# Antibody design against a MIP18 family-like domain

The site on this MIP18 family-like domain-containing protein posed a problem of shape. It consisted largely of loops rich in proline and other nonpolar residues, with few charged side chains to pair with. A binder had to fit closely around an uneven, greasy surface and find many of its polar partners in the exposed backbone.

The target sequence, possibly one domain of a larger protein, was: MAEEIQLIDALKQVIDPELMVNIVDLGLVYDIAQEEEGVVQVQMTLTSPACPAGPQIISQAKMALEGVEDVNEAKIELVMSPPWSPERMTDDARDQLGIF

The starting antibody Fv was: VH: DVQLQESGPSLVKPSQTLSLTCSVTGDSVTFIYQSWIRKFPGNRLEYMGFVNSLGRTLYNPSLKSRISITRDTSKNQYYLDLNSVTTEDTATYYCANDQIQYWGQGTLVTVSA VL: DIVLTQSPATLSVTPGNSVSLSCRASQSVDIFSHWYQQKSHESPRLLIKYVDQSASGIPSRFSGSGSGTDFTLSINSVETEDFGMYFCQQDYDDTLTFGGGTKLEIK

Computed backbone of the complex, before any changes:
């Protein structure tokens, strides 16, 4: 089984191409679970349905996780509850985006 | 509560630039994206584009040579400029935020000679 | 452009009955499909995002399903306030196209 910090670090490589902030600092990753045989399940959300960055983010997240040792397959589930909000971002991400 | 209101001319002549303003009032809500959408006669909707909190834009490819979306954060205002309009640009224009929860009332712009 | 084709164009229903509205995409949009409602003289509002996720404040009688190219909006026990236009939209690519709409009207 991979270490959770390795999975988190992999997901930090995934940048929202519109906002130029990684998806972990944006608060998009809700849960990470590891299953048998090197399967990783990730629950994540998106900031807005009017932003077509979603397909790229999901594809890159899957690829980044599958690049981690002991990960054979990553499965990304989009979840919309609880709703994403700017308060889920790190303070530095909010400052970078000019959001208070 | 938050309200969005479109303002600008209701009549524009062909070949001119259509310029609209979206004003946001009420309690502050953090918006990452501010969008413009238009509805043509016959109920067809077209997403025009957005500007985000970094000032980056995304434009519908069908409009990319004619459209400009900008913002003035000090005034909580967002602007649409559409150059070289034709009668086919006659539509009701809406502004909306990135959560698509708040839409303006819409403003009808007619393009005719 | 990704074309979203909605059917039927008009749907007449007696309040209390249930209906389903169809949206078909010209190519897969995966789960990047959304539904909007626009009542007469009102602005559009988001009903369903990402196929089956209700937007804030949307009554439970509205539900979504589908994937890839075929998407459905279901309204169980239609109420008189539900009459109006319904649009699907995709945000899979930069065109963010809408469907042509389905008008829901009283029978």
């Amino acid at each position: 089984m991979a270490e959770e910090i390795q999975l988190i670090d992999a997901l930090k490589q995934v940048i929202d191409p519109e906002l130029m902030v990684n998806i972990v600092d944006l608060g998009l990753v809700y849960d990470i679970a590891q299953e048998e045989e090197g399967v990783v399940q990730v629950q994540m959300t998106l900031t807005s349905p009017a932003c077509p960055a979603g397909p790229q983010i999901i594809s890159q997240a899957k690829m980044a996780l599958e690049g981690v040792e002991d990960v054979n397959e990553a499965k990304i589930e989009l979840v919309m509850s609880p709703p994403w909000s700017p308060e889920r971002m790190t303070d530095d991400a909010r400052d970078q985006l000019g959001i208070f | 509560d938050v309200q969005l209101q479109e303002s600008g001319p209701s009549l524009v002549k062909p070949s001119q630039t259509l310029s609209l303003t979206c004003s946001v009032t009420g309690d502050s809500v953090t918006f990452i994206y501010q969008s413009w959408i238009r509805k043509f006669p016959g109920n067809r909707l077209e997403y025009m584009g957005f500007v985000n909190s970094l000032g980056r834009t995304l434009y519908n490819p069908s409009l990319k040579s004619r459209i400009s979306i900008t913002r003035d954060t000090s005034k909580n205002q967002y602007y649409l400029d559409l150059n070289s309009v034709t009668t086919e640009d006659t539509a009701t224009y809406y502004c909306a935020n990135d959560q698509i929860q708040y839409w303006g009332q819409g403003t009808l712009v007619t393009v005719s000679a | 452009d990704i074309v979203l084709t909605q059917s039927p164009a008009t749907l007449s229903v007696t309040p209390g009955n249930s209906v389903s509205l169809s949206c078909r995409a010209s190519q897969s949009v995966d789960i990047f499909s959304h539904w909007y409602q626009q009542k007469s003289h009102e602005s559009p509002r988001l009903l369903i995002k990402y196929v089956d996720q209700s937007a804030s404040g949307i009554p439970s009688r509205f539900s979504g399903s589908g994937s890839g190219t075929d998407f459905t909006l279901s309204i169980n026990s239609v109420e008189t306030e539900d009459f109006g236009m319904y649009f699907c939209q995709q945000d899979y690519d930069d065109t963010l196209t809408f469907g042509g709409g389905t008008k829901l009207e009283i029978k």

Residues are numbered sequentially along each chain, without a standard antibody scheme. Nothing here was made or assayed, and all structures and binding effects are computed predictions. A script chose the mutations, applying each set to the best design so far.

## 1. Light-chain Tyr92Asp

Light-chain Tyr92, in CDR-L3, rested against Pro55 in a target helix. With aspartate in its place, the design was predicted to bind much more weakly than the starting antibody, and no reliable complex was obtained. Aromatic rings stack well on proline, so the likely cost was exchanging that broad surface for a short, charged group.

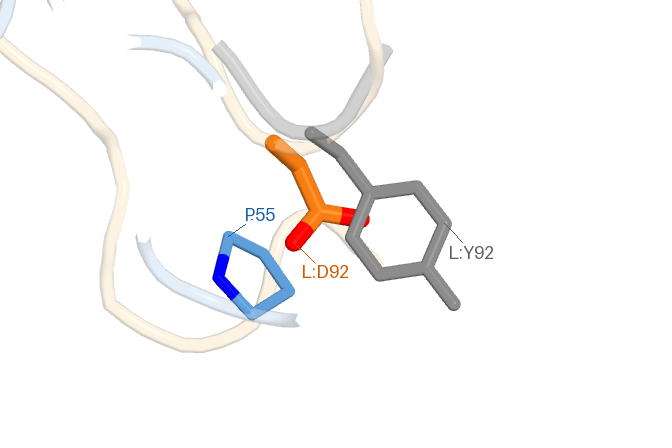
Light-chain Tyr92Asp beside target Pro55, with the old side chain in gray, the new one in orange and target residues in blue. Each close-up shows one of several predicted models, with close polar atoms joined by dashes; some don't hold up in repeat predictions, and the text doesn't count them.

## 2. Light-chain Phe32Leu

In CDR-L1, light-chain Phe32 covered Gly54, Pro55 and Ile58 of the same target helix. The predicted effect of leucine was strongly negative, and the binding mode became uncertain. Nonpolar character alone was evidently not enough. A flat ring can lie close to the backbone that a glycine leaves exposed, and branched leucine probably could not match that fit.

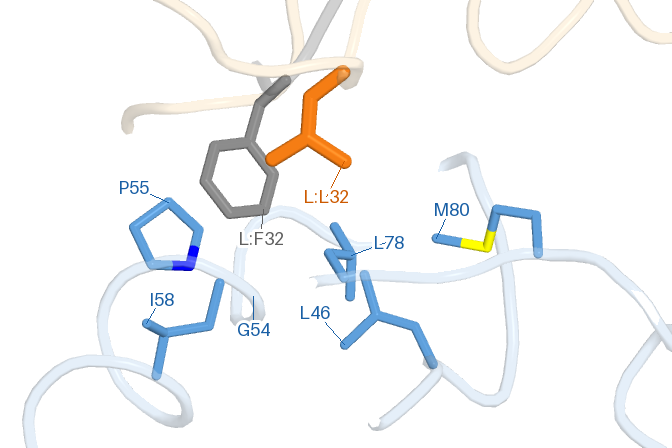
Light-chain Phe32Leu among target Leu46, Gly54, Pro55, Ile58, Leu78 and Met80.

## 3. Heavy-chain Tyr33Ile/Asp98Arg

Heavy-chain Tyr33, in CDR-H1, bridged two target loops by touching Leu19, Ser48 and Cys51, while Asp98 in CDR-H3 only grazed target Ser48. This design was predicted to bind far worse and could not be placed reliably. Isoleucine may have been too short to span the loops, or the large, positive arginine may have disturbed CDR-H3. The two effects could not be separated.

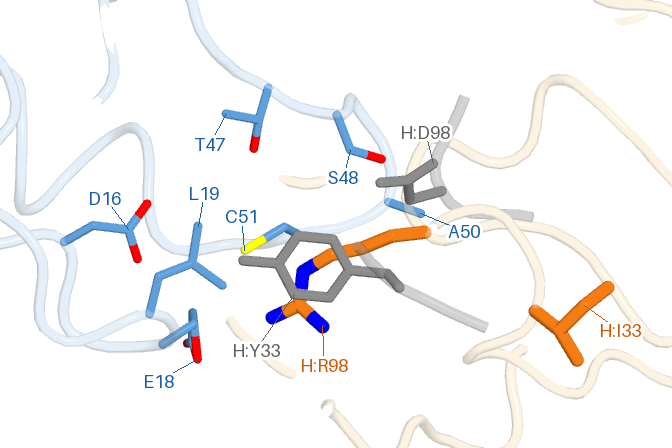
Heavy-chain Tyr33Ile/Asp98Arg laid onto the earlier design's pose, near target Asp16, Glu18, Leu19, Thr47, Ser48, Ala50 and Cys51.

## 4. Heavy-chain Ile32Phe/light-chain Leu96Gln

Heavy-chain Ile32, in CDR-H1, sat among target Leu19, Trp84 and Ile99. Light-chain Leu96, in CDR-L3, met target Ala50 and Pro52. Predicted binding was much weaker, with no dependable model of the complex. Phenylalanine may have crowded the first patch, and glutamine would have brought a polar amide to the nonpolar second one. Either could have been responsible.

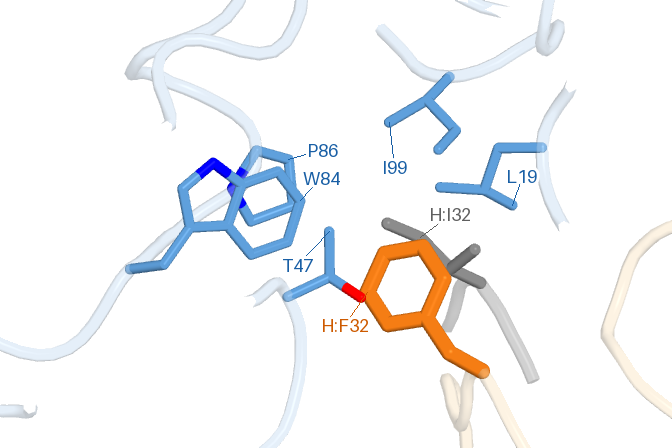
Heavy-chain Ile32Phe near target Leu19, Thr47, Trp84, Pro86 and Ile99.

## 5. Heavy-chain Leu54Ile/Ile100Met

Heavy-chain Leu54, in CDR-H2, lay against target Leu19 and Leu97, and Ile100 in CDR-H3 touched target Ala50. The pair of mutations was predicted to bind more tightly, and this became the best design so far.

Ile54 kept the leucine's partners and also reached target Met20, while Met100 stayed on Ala50. Both mutations preserved nonpolar character while changing shape. Wider coverage by the isoleucine was a plausible source of the gain, although flexible methionine may also have fitted better, and neither was tried alone.

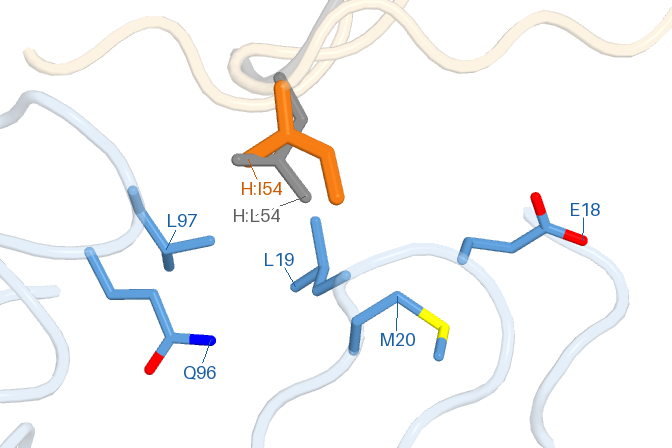
Heavy-chain Leu54Ile near target Glu18, Leu19, Met20, Gln96 and Leu97.

## 6. Heavy-chain Tyr33Trp/light-chain Tyr92Glu

Heavy-chain Tyr33 now contacted target Glu18 as well as Leu19, Ser48 and Cys51, and light-chain Tyr92 still lay on Pro55. Replacing both had a large negative effect on predicted binding and left the complex poorly defined. Glutamate at 92 resembled the aspartate of design 1 and might have explained the loss by itself. Tryptophan may have been too bulky between the loops, but this design could not establish that.

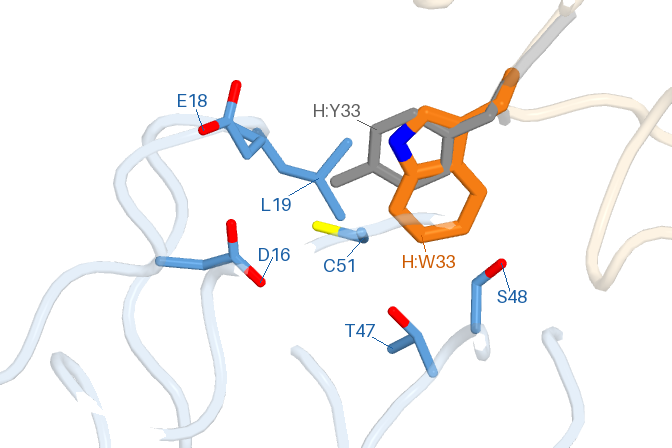
Heavy-chain Tyr33Trp near target Asp16, Glu18, Leu19, Thr47, Ser48 and Cys51.

## 7. Heavy-chain Arg56Ser

In CDR-H2, heavy-chain Arg56 hydrogen-bonded to the backbone of target Pro17 and leaned on Met20. The serine design was predicted to bind much more weakly, and its position on the target was unresolved. Serine probably lacked the reach for either contact. It also removed a positive charge beside a loop carrying the target's acidic Asp16 and Glu18.

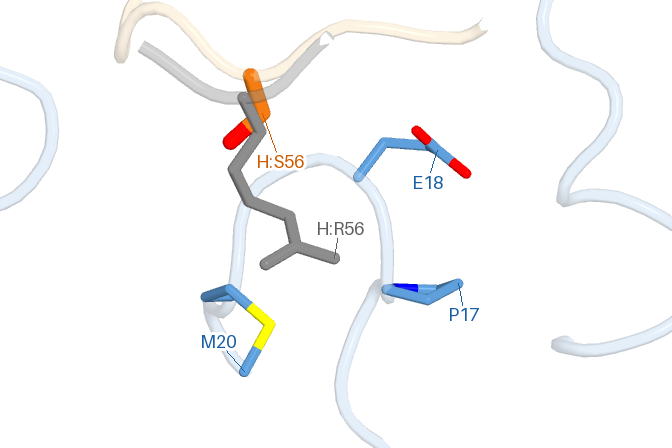
Heavy-chain Arg56Ser near target Pro17, Glu18 and Met20.

## 8. Heavy-chain Ile32Leu/Ser53Ile

Heavy-chain Ile32 at this stage touched target Leu19 and Trp84, and Ser53 in CDR-H2 made a hydrogen bond to the backbone of target Leu97. This design was predicted to bind better, so both mutations were carried forward with those of design 5.

Leu32 kept Trp84 and exchanged Leu19 for Thr47. Ile53 gave up the hydrogen bond but settled against target Leu97 and Ile99. Burying those nonpolar side chains may have been worth more than an exposed bond competing with water, although the leucine's share of the gain was unknown.

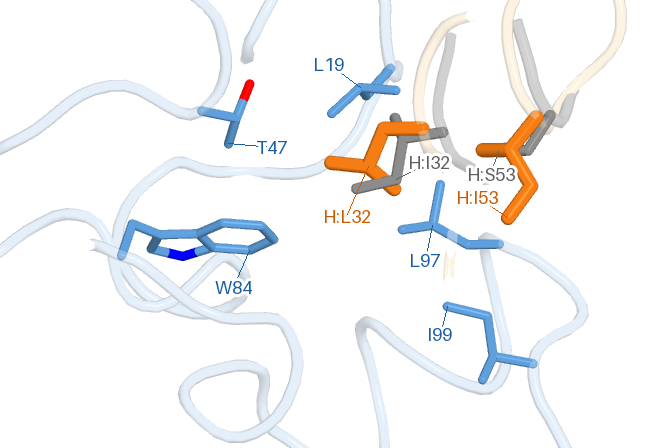
Heavy-chain Ile32Leu/Ser53Ile with target Leu19, Thr47, Trp84, Leu97 and Ile99.

## 9. Light-chain Asp91Tyr

Light-chain Asp91, in CDR-L3, sat against target Pro49. Tyrosine there was predicted to bind worse than the best design so far.

The ring contacted target Ala50, Cys51 and Pro52, but the surrounding interface shifted. Light-chain His34 lost its hydrogen bond to the Pro49 backbone, light-chain Tyr50 lost contact with Pro49, and heavy-chain Phe50 moved from Cys51 to Pro52. The larger residue seemed to gain its own contacts at the expense of its neighbors' hold on this loop.

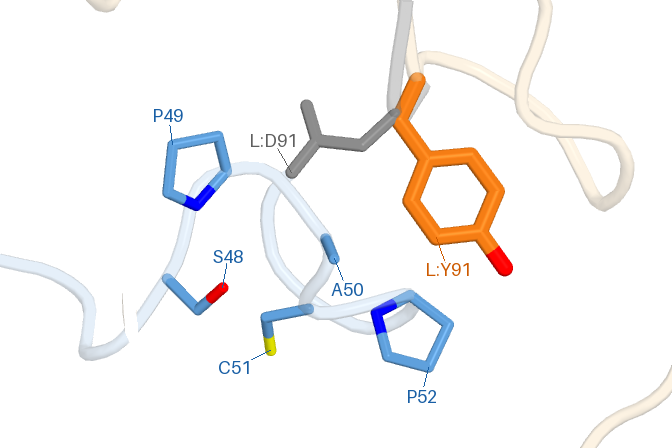
Light-chain Asp91Tyr beside target Ser48, Pro49, Ala50, Cys51 and Pro52.

## 10. Heavy-chain Leu58Arg/Gln99Lys

Heavy-chain Leu58 in CDR-H2 touched target Pro52, and Gln99 in CDR-H3 touched target Pro49. Predicted binding became far worse, and no trustworthy arrangement of the partners emerged. Both mutations put positive charge beside an uncharged loop, where the cost of shedding water would probably go unpaid. Their individual contributions remained unknown.

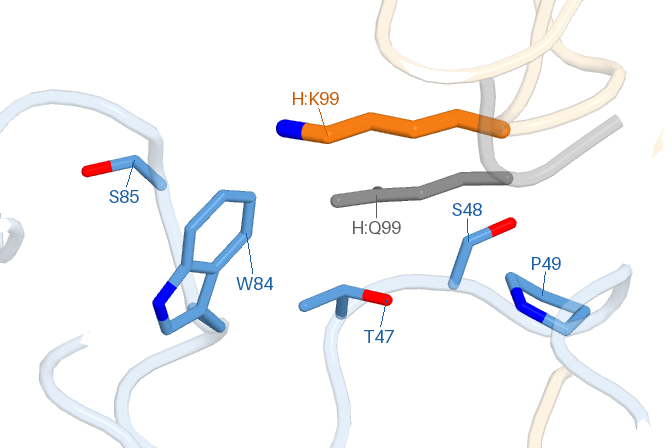
Heavy-chain Gln99Lys near target Thr47, Ser48, Pro49, Trp84 and Ser85.

## 11. Heavy-chain Tyr33His/light-chain His34Arg

Heavy-chain Tyr33 spanned target Glu18, Leu19, Ser48 and Cys51. Light-chain His34, in CDR-L1, lay against target Pro49 and hydrogen-bonded to its backbone. The predicted effect was strongly negative, with no convincing complex. Histidine offered a smaller, more polar ring than tyrosine, and arginine may have been too long to reproduce the bond to Pro49. As in designs 3 and 6, a second mutation obscured the role of Tyr33.

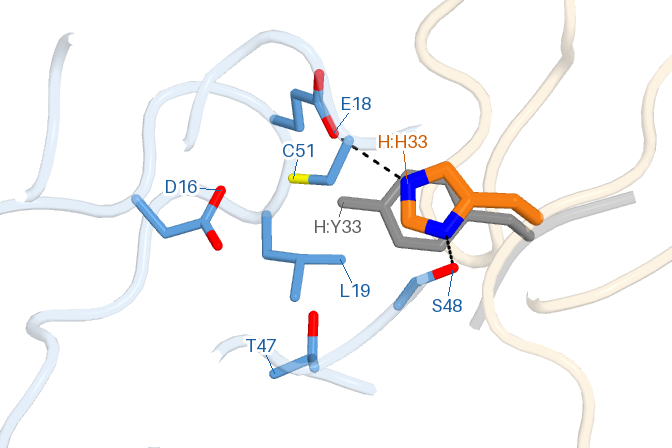
Heavy-chain Tyr33His near target Asp16, Glu18, Leu19, Thr47, Ser48 and Cys51.

## 12. Light-chain Tyr92Pro

Here proline replaced the light-chain tyrosine that covered target Pro55. The design was predicted to bind far more weakly. Pro92 made only marginal contact with Pro55, the bond from light-chain His34 to target Pro49 disappeared, and heavy-chain Phe50 no longer touched Cys51. Besides removing the aromatic surface, proline may have bent CDR-L3 enough to disturb the neighboring contacts.

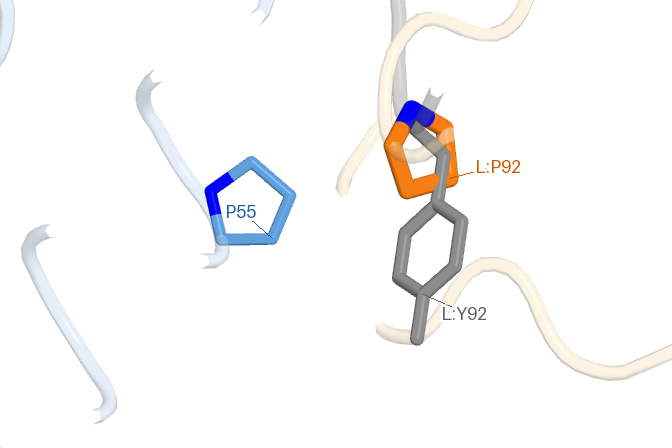
Light-chain Tyr92Pro beside target Pro55.

## 13. Heavy-chain Ile54Val/light-chain Leu96Gln

Heavy-chain Ile54 contacted target Leu19, Met20 and Leu97, and light-chain Leu96 contacted target Ala50. Together the mutations were predicted to bind much worse, and the model gave no secure placement. Valine may have underfilled its patch. However, Leu96Gln was shared with design 4, which made a polar amide beside Ala50 a reasonable suspect in both, though it was never isolated.

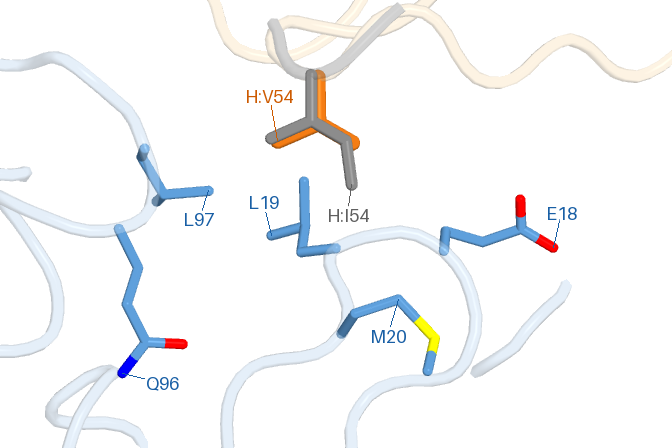
Heavy-chain Ile54Val near target Glu18, Leu19, Met20, Gln96 and Leu97.

## 14. Light-chain Gln53Phe

Light-chain Gln53, in CDR-L2, rested on target Met80. With phenylalanine, the design was predicted to bind more tightly and became the best design so far. The contact partner was still Met80, so the gain probably came from a better chemical match. An aromatic ring interacts favorably with methionine's polarizable sulfur and covers its nonpolar side chain better than an amide does.

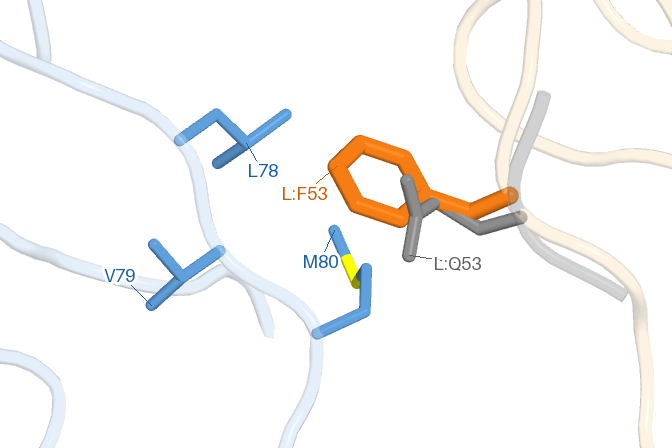
Light-chain Gln53Phe near target Leu78, Val79 and Met80.

## 15. Light-chain Tyr92Asp

The mutation of design 1 was applied to the current antibody, in which light-chain Tyr92 still lay on target Pro55. The predicted effect was negative, and tyrosine was retained. This time the complex remained defined, with Asp92 scarcely reaching Pro55, which supported the idea that the ring supplied useful surface. The mutations accumulated elsewhere may have made the loss less severe than before.

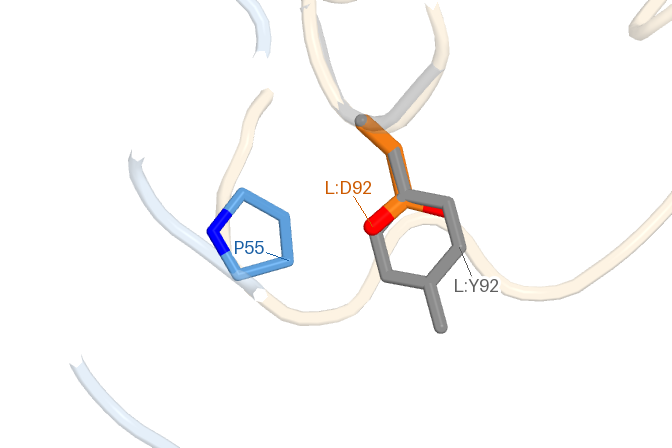
Light-chain Tyr92Asp beside target Pro55.

## The resulting antibody

Design 14 was the best overall. It carried heavy-chain Ile32Leu/Ser53Ile/Leu54Ile/Ile100Met and light-chain Gln53Phe, and was predicted to bind far better than the starting antibody, with a confidently modelled interface.

Its sequence was: VH: DVQLQESGPSLVKPSQTLSLTCSVTGDSVTFLYQSWIRKFPGNRLEYMGFVNIIGRTLYNPSLKSRISITRDTSKNQYYLDLNSVTTEDTATYYCANDQMQYWGQGTLVTVSA VL: DIVLTQSPATLSVTPGNSVSLSCRASQSVDIFSHWYQQKSHESPRLLIKYVDFSASGIPSRFSGSGSGTDFTLSINSVETEDFGMYFCQQDYDDTLTFGGGTKLEIK

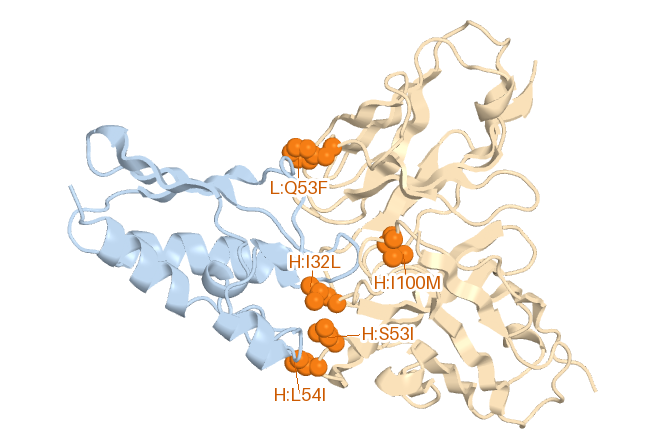
The whole final complex, with the target in pale blue, the binder in pale orange and side chains that differ from the start as orange spheres.

## What this target wants from a binder

The predictions favored aromatic rings at light-chain 32 and 92, over target Gly54 and Pro55, and at light-chain 53, over Met80. These had the clearest support, from single mutations, as did the long, positive heavy-chain Arg56 beside the Pro17 to Met20 loop, although its exact contacts varied between models.

Medium-sized nonpolar side chains were favored on the heavy chain: Leu32 against target Thr47 and Trp84, Ile53 and Ile54 across Leu19, Met20, Leu97 and Ile99, and Met100 on Ala50. These arrived in pairs, so their separate value was uncertain.

The target's Ser48 to Pro52 loop was held by heavy-chain Tyr33, Phe50 and Leu58 and light-chain His34, Tyr50, Asp91 and Leu96. Light-chain His34 and Tyr50 hydrogen-bonded to its backbone, as heavy-chain Asn52 did at target Glu18. The predictions favored preserving this arrangement and avoiding a bulky ring at light-chain 91, aspartate or proline at light-chain 92, and shorter replacements for light-chain Phe32 or heavy-chain Arg56. On evidence from paired mutations only, they also argued against replacing heavy-chain Tyr33 or adding positive or polar groups against this loop.